Editing a minibinder against ADP-heptose synthase

The target is bacterial ADP-heptose synthase, possibly a single domain of it: MSSVGQILTRDDLVRRVQEDRAAGRTIAFANGCFDLLHVGHIRYLEAAAAEADRLIVAVNDDESVRRLKGEGRPILAAHDRAELVAALRWVDYVVIFPEPTAGPLLTALEPDVHCKGTDYTADSVPERDIVLGYGGRVAIVGDPKDHSTRDLLARIGKST

The starting binder: SKRESKMRELIMTIIGYLRSKKKAEKYIKKLKESKDKEERKKAKNLIKYYARRASRQYAEVLKLAKELGISEEELEKLIKEIAEEMAKQ

Modelled complex:
Amino acid sequence: MSSVGQILTRDDLVRRVQEDRAAGRTIAFANGCFDLLHVGHIRYLEAAAAEADRLIVAVNDDESVRRLKGEGRPILAAHDRAELVAALRWVDYVVIFPEPTAGPLLTALEPDVHCKGTDYTADSVPERDIVLGYGGRVAIVGDPKDHSTRDLLARIGKST
Amino acid sequence: SKRESKMRELIMTIIGYLRSKKKAEKYIKKLKESKDKEERKKAKNLIKYYARRASRQYAEVLKLAKELGISEEELEKLIKEIAEEMAKQ
């Protein structure tokens, strides 16, 4: 029976993707920190889910977020961030990953569509060559960025 | 440059196309060798899956070649060279 979005190990996710593929289902993939969810994340993930039959969301682990965003980040621990993402109705699978980029996951999973937000262009997606090389495509999805965690934190700081 | 970036995109798309074709061929072989009903069903689905991926990729290859001003003859040569390079591995 179909479950609410599940947080899976990489190995379990590889098996699940192979099952979906053998049943003729396509896979979309999105990644990010997802530290404090906002409407931009919601619209991004909804649009990513529309690209395929199943949506994988890869969430950075705490150490990789700290390296990317600096001291004091993440605000929420990886498991909490993954659990919140998994609760969204468009999300089928969630995986937490330690690598600085999604490249190793993309190589292991070979999803049909790698989805990035509108703050990228197709040319600027760092994993583009990996995706094209295994036969996938890149999609730029979601609304123009105007709800980032950085922008939200800046607004909170100014009002205090 | 923009032209160099698009040429790189073309090359990577050709690699993906050839890989998808190879996977479809692999499952065609598995279908011919398999007697198990469930394994045959999975192989048929995967043949269709990789064939559809290859078709989409080839359409993108043609689009990119046109945008780059690459003739059909030049494109065929490029695909052959990439296929030969991939076969060495």
């Amino acid at each position: 029976m179909s479950s609410v979005g599940q947080i899976l190990t990489r190995d379990d996710l590889v098996r699940r993707v192979q099952e979906d593929r053998a049943a003729g289902r396509t896979i979309a993939f999105a990644n990010g920190c997802f530290d404090l969810l906002h409407v931009g994340h919601i619209r991004y993930l909804e649009a990513a889910a529309a690209e395929a039959d199943r949506l994988i969301v890869a969430v950075n682990d705490d150490e990789s977020v700290r390296r990317l965003k600096g001291e004091g980040r993440p605000i929420l621990a990886a498991h909490d961030r993954a659990e919140l993402v998994a609760a969204l109705r468009w999300v089928d699978y969630v995986v937490i990953f330690p690598e600085p980029t999604a490249g190793p996951l993309l190589t292991a999973l070979e999803p049909d569509v790698h989805c990035k937000g509108t703050d990228y262009t197709a040319d600027s997606v760092p994993e583009r060559d990996i995706v094209l090389g295994y036969g996938g495509r890149v999609a730029i999805v979601g609304d123009p960025k105007d709800h980032s965690t950085r922008d939200l934190l800046a607004r909170i700081g100014k009002s205090t | 440059s923009k032209r160099e970036s698009k040429m790189r995109e073309l090359i990577m798309t050709i690699i993906g196309y050839l890989r998808s074709k190879k996977k479809a061929e692999k499952y065609i072989k598995k279908l011919k060798e398999s007697k198990d009903k469930e394994e045959r069903k999975k192989a048929k689905n995967l043949i269709k899956y990789y064939a559809r991926r290859a078709s989409r990729q080839y359409a993108e290859v043609l689009k990119l070649a046109k945008e780059l001003g690459i003739s059909e003859e030049e494109l065929e040569k490029l695909i052959k060279e990439i296929a030969e390079e991939m076969a060495k591995q």

Every structure and outcome here comes from a computer prediction rather than a measurement, and real binding may differ.

1. What does R19E do, given that Arg19 in the binder's first helix forms a salt bridge with the target's Glu110? The variant scores below the starting design, which remains the incumbent. It cannot be placed on the target with confidence. Reversing the charge probably turns attraction to Glu110 into repulsion.

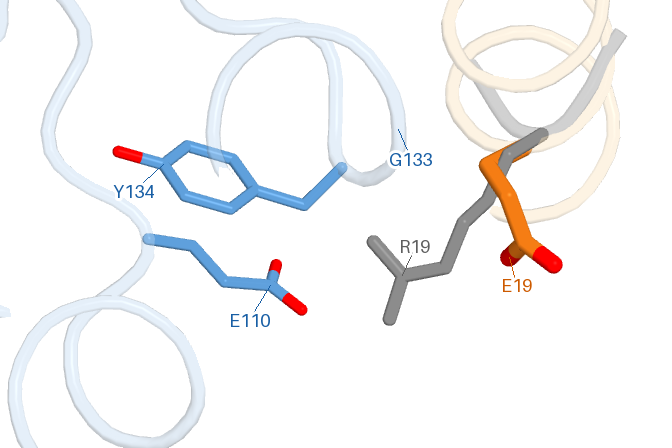
R19E is shown with the old side chain in gray, the new one in orange, and the target's Glu110, Gly133 and Tyr134 in blue. Only one of the repeated predictions is pictured each time, with dashes for its possible hydrogen bonds; only those that persist from model to model count as bonds in the text.

2. How do L46Q and R56S fare together in the binder's second helix, where Leu46 packs against the target's Arg21 and Ala22, and Arg56 lies near the like-charged target residue Arg137? The pair ranks far lower, and no reliable arrangement emerges. A polar glutamine may suit that nonpolar contact poorly, but the effects of the two edits cannot be separated.

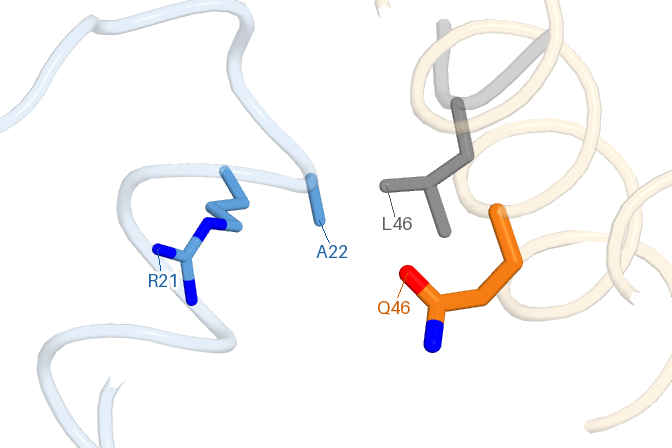
L46Q is shown beside the target's Arg21 and Ala22.

3. Does Y50E matter, when Tyr50 in the binder's second helix only grazes the target's Arg21? It is predicted to impair binding, and the binder's position becomes uncertain. Such a faint contact does not explain the loss. The ring may help support neighboring binder side chains in a way that glutamate cannot.

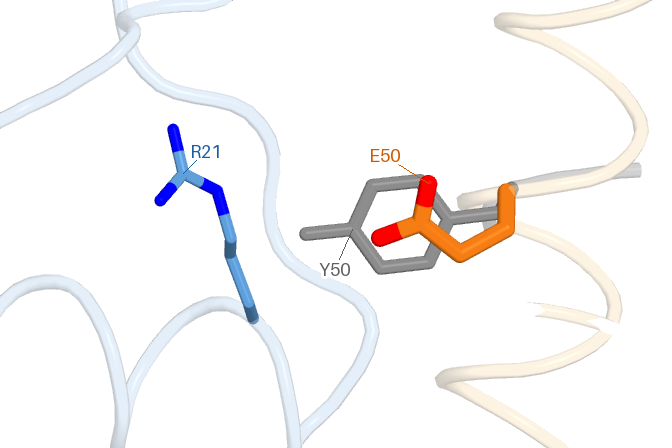
Y50E appears next to the target's Arg21.

4. What comes of combining K42Y and R53H? In the second helix, binder Lys42 rests on target Ala22. Binder Arg53, though near the target's positive Arg21, forms a salt bridge with target Asp112, hydrogen-bonds to the backbones of Glu110 and Tyr134, and packs on Gly135. The variant scores far below the incumbent, with no dependable placement. Histidine, shorter and mostly neutral, is unlikely to sustain arginine's network, although K42Y may share the blame.

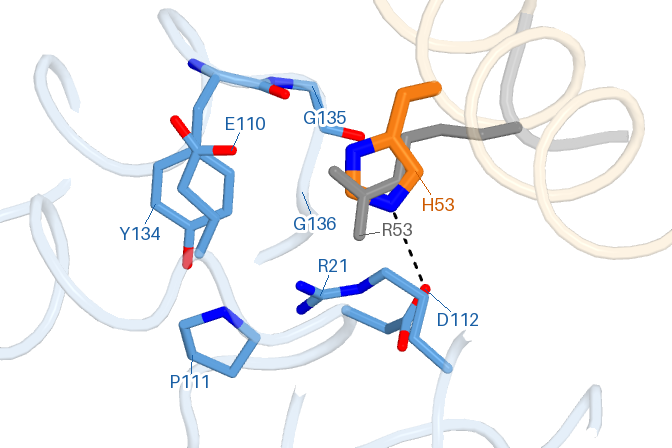
R53H is shown among target residues including Arg21, Glu110, Asp112, Tyr134 and Gly135.

5. What happens with N45D, where Asn45 in the binder's second helix donates a hydrogen bond to the backbone of target Ala22? This variant ranks lower. Asp45 packs on Ala22 without the hydrogen bond. The target's helix ends here, and its exposed carbonyl oxygens are plausibly poor neighbors for a negative charge.

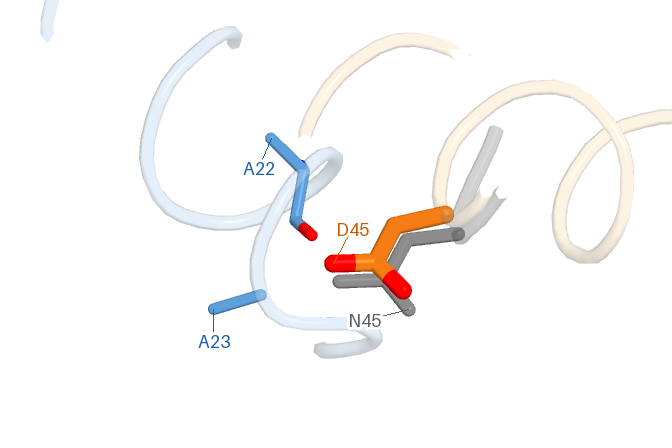
N45D lies beside the target's Ala22 and Ala23.

6. How does I15L affect the first helix, where binder Ile15 just brushes target Gly133? The edit is predicted to be tolerated, and the incumbent stays. Leu15 makes the same light contact, so two hydrophobic side chains of equal size seem interchangeable here.

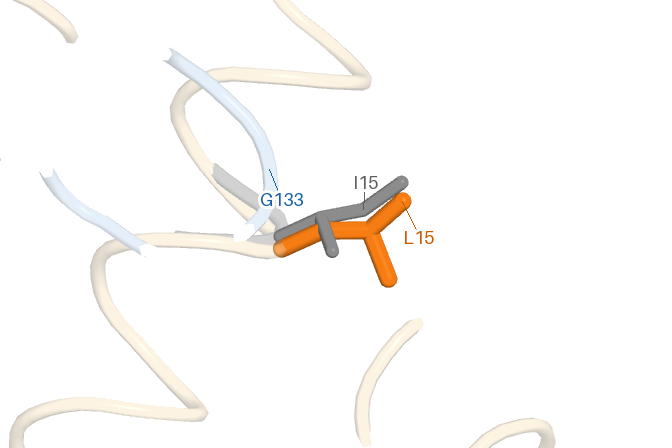
I15L is shown near the target's Gly133.

7. What is the effect of Q57E, given that Gln57 in the binder's second helix packs on target Gly135 and hydrogen-bonds to its backbone? The variant scores below the incumbent. Glu57 keeps the packing but loses the hydrogen bond. A carboxylate cannot donate to a backbone carbonyl as an amide can, and its charge is probably unwelcome against this loop.

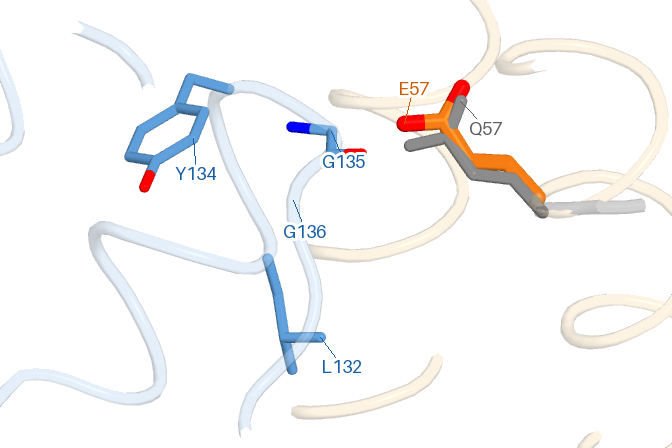
Q57E is drawn with the target's Leu132, Tyr134, Gly135 and Gly136.

8. What about S5G, early in the binder's first helix, where Ser5 has no lasting contact with the target? The variant ranks level with the incumbent and is not kept. Gly5 makes no steady contact either, suggesting that the serine hydroxyl contributes little.

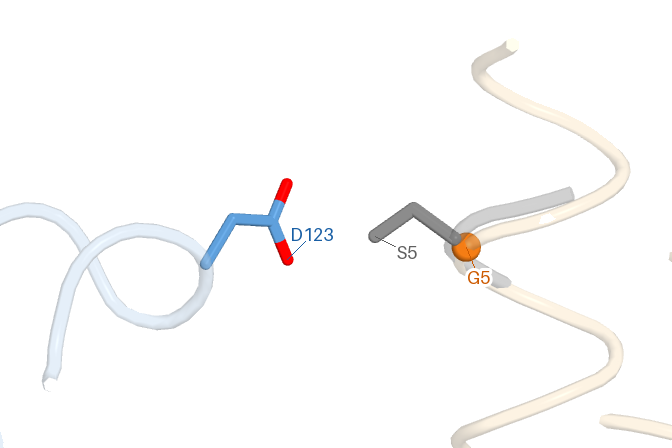
S5G is shown with the target's Asp123.

9. How does the binder respond to Y49E with Q57Y? Its Tyr49, in the second helix, packs against and hydrogen-bonds to the target's Arg21 and Asp112, while its Gln57 packs on and hydrogen-bonds to target Gly135. The combination is predicted to be severely damaging, leaving the arrangement of the complex in doubt. Glutamate removes the ring and could repel Asp112, while tyrosine may be too bulky beside Gly135. Either edit or both could be responsible.

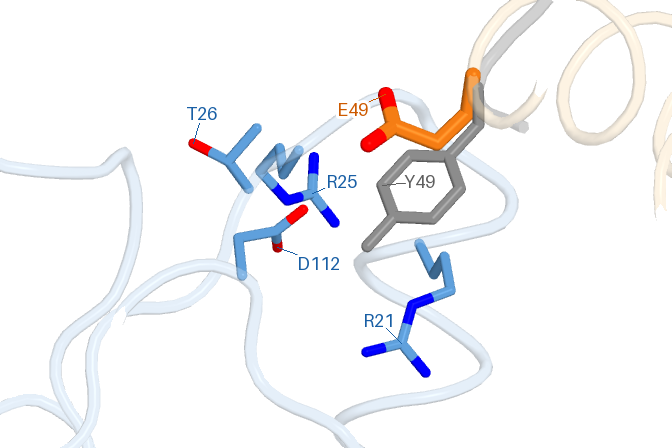
Y49E, with the variant laid onto the earlier design's pose, is shown with the target's Arg21, Arg25, Thr26 and Asp112.

10. What does I11K bring, when Ile11 in the binder's first helix makes no steady contact with the target? The variant scores far above the incumbent and replaces it, so Lys11 is carried forward. The lysine has no steady target contact either, and the contacts do not explain the gain. An indirect effect on the binder's fold or overall charge is possible.

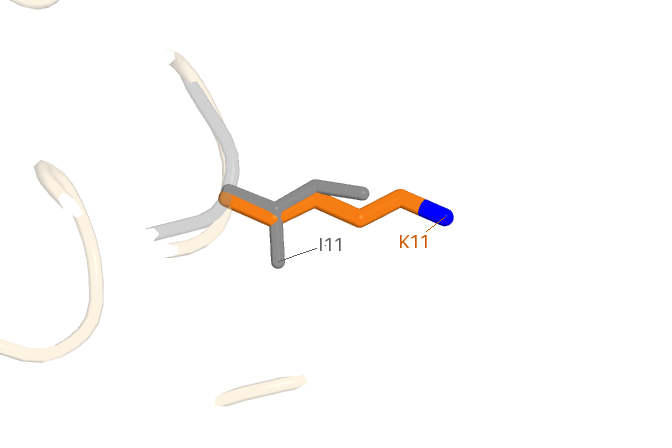
I11K is shown alone, with no target residue close enough to be drawn.

11. What follows from S20A and K23A in the first helix, where binder Ser20 skims target Gly135 and binder Lys23 forms a salt bridge with target Glu110? The pair is predicted to be tolerated, and the incumbent stands. Neither alanine holds a contact with the target, while binder Ile15 now packs on target Gly133. The Lys23 salt bridge appears dispensable, though the new packing may offset its loss.

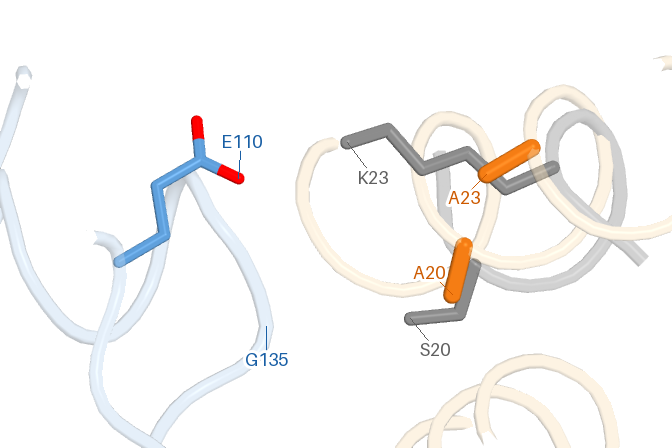
K23A and S20A are shown with the target's Glu110 and Gly135.

12. How does E9P fare, given that Glu9 in the binder's first helix forms a salt bridge with target Arg128, packs on Leu132 and sits near the like-charged Asp123? It ranks about the same and is not adopted. Pro9 packs on Arg128, and the other interactions disappear. Lost attraction and relieved repulsion may roughly cancel, even though proline usually strains a helix.

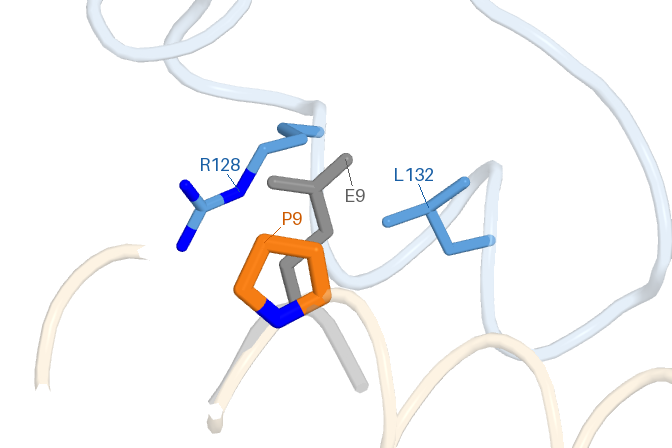
E9P appears beside the target's Arg128 and Leu132.

13. What happens when R19M is paired with L46Q? Binder Arg19 now packs on target Tyr134 and hydrogen-bonds to its backbone, besides forming the salt bridge with Glu110, and binder Leu46 lies against target Arg21 and Ala22. The variant ranks far lower, and the prediction settles on no trustworthy placement. Methionine cannot replace arginine's polar interactions. L46Q also featured in the large drop of variant 2, which casts suspicion on it without isolating it.

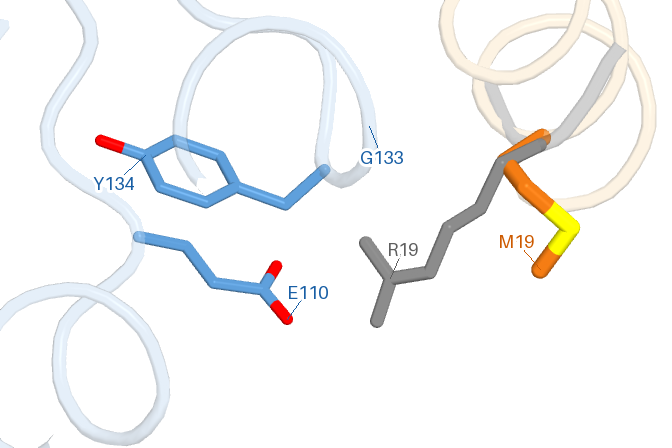
R19M, with the variant laid onto the earlier design's pose, is shown with the target's Glu110, Gly133 and Tyr134.

14. What do K30A and N45T do, when Lys30 in the binder's first helix has no steady target contact and binder Asn45 hydrogen-bonds to the backbone of target Ala22? Together they are predicted to improve binding, and both pass into the new incumbent. Ala30 stays out of contact, while Thr45 gives up the hydrogen bond and packs on target Ala22 and Ala23. A small neutral side chain may suit these alanines, which would point to charge as aspartate's problem in variant 5. Still, neither edit can be credited alone.

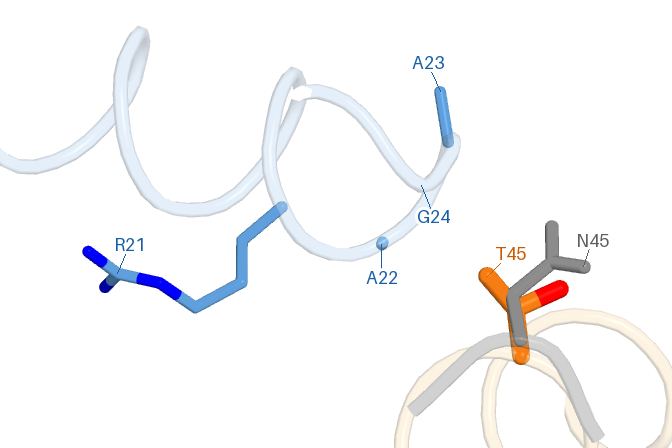
N45T is drawn with the target's Arg21, Ala22, Ala23 and Gly24.

15. Does S5E change anything, with binder Ser5 still making no lasting contact with the target? The variant scores below the incumbent. Glu5 comes close to the target's Asp123, so repulsion between like charges is the likely cause. That fits the tolerance of uncharged glycine at this position.

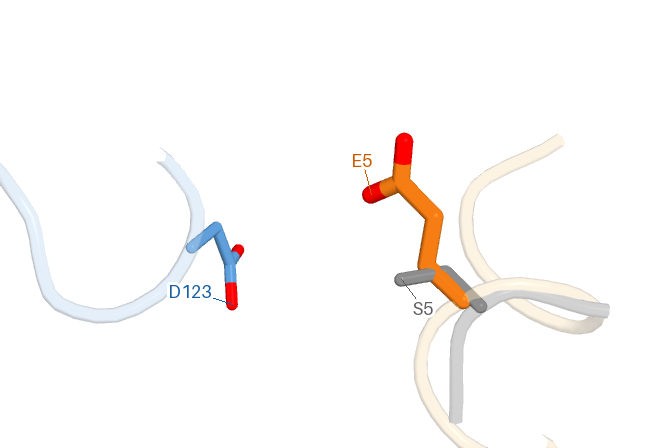
S5E is shown near the target's Asp123.

16. What does Y49K do on its own, replacing the binder tyrosine that packs on and hydrogen-bonds to target Arg21 and Asp112? It is predicted to be highly damaging, and the binder's position can no longer be modelled with confidence. Lysine might pair with Asp112, but it could repel Arg21 and offers no flat ring for packing. With glutamate also part of a large loss here, the site seems to favor tyrosine's shape and hydroxyl over either charge.

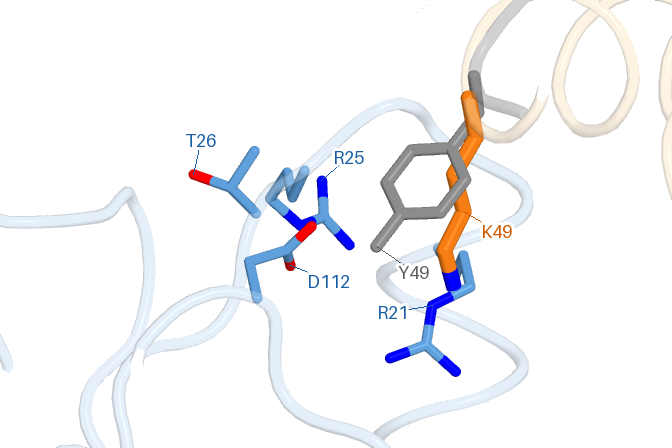
Y49K, with the variant laid onto the earlier design's pose, is shown with the target's Arg21, Arg25, Thr26 and Asp112.

17. How does R56Y fare in the second helix, where binder Arg56 holds no steady target contact in the incumbent? It ranks lower. Tyr56 does pack on the target's Arg137, so the contacts do not account for the drop. An added contact need not make a better design.

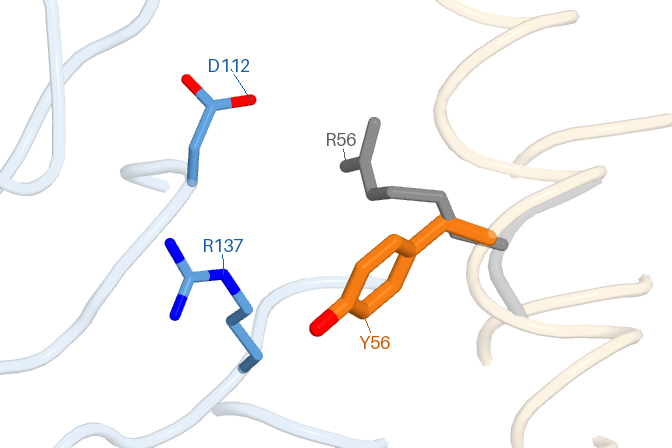
R56Y appears with the target's Asp112 and Arg137.

18. What results from Q57N, now that binder Gln57 packs on target Gly135 without a hydrogen bond? The edit is predicted to be advantageous, and the variant becomes the incumbent. Asn57 keeps the packing and hydrogen-bonds to the Gly135 backbone. The shorter, less flexible side chain probably positions its amide better, offering a donor that glutamate lacks.

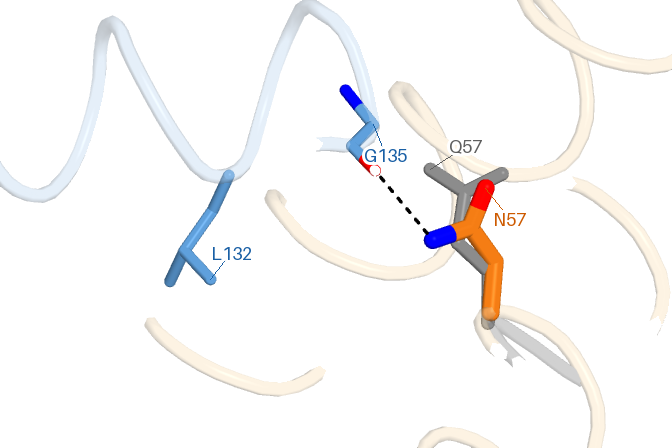
Q57N is shown beside the target's Leu132 and Gly135.

The best design overall carries I11K, K30A, N45T and Q57N, ranks far higher than the start, and has a confidently predicted interface: SKRESKMRELKMTIIGYLRSKKKAEKYIKALKESKDKEERKKAKTLIKYYARRASRNYAEVLKLAKELGISEEELEKLIKEIAEEMAKQ

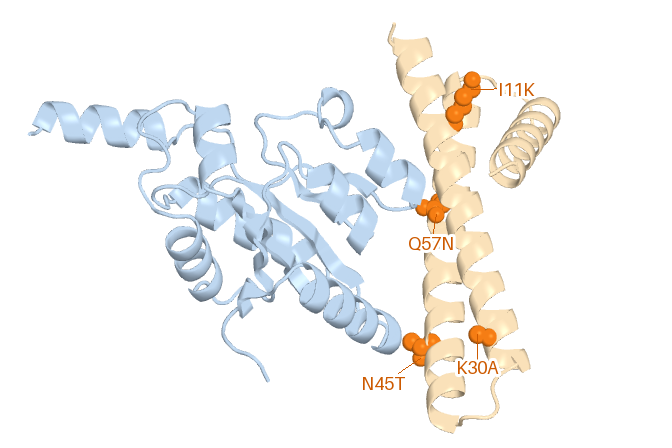
The whole final complex is shown with the target in pale blue, the binder in pale orange, and side chains that differ from the start as orange spheres.

What, then, does this target want from a binder? The predictions favor Tyr49 against the target's Arg21 and Asp112, and positive Arg19 facing its Glu110, both supported by single edits. They also favor keeping Arg53, which links the target's Asp112 and nearby backbone, and hydrophobic Leu46 on its Arg21 and Ala22, although these were changed only in pairs. Small neutral side chains appear to suit the target's alanines and glycine loop: threonine at binder position 45, introduced with Ala30, and asparagine at 57, donating a hydrogen bond to Gly135.

Binder Arg8 and Met12 add contacts around target Asp129 and Leu132, but their importance is untested, while positions 9, 15, 20 and 23 accept the changes tried. Lys11, Tyr50 and Arg56 are favored over the alternatives for reasons the contacts leave unclear. The predictions argue against acidic side chains at binder positions 5, 19, 45, 50 and 57, tyrosine at 56, and trading the ring at 49 for a charge.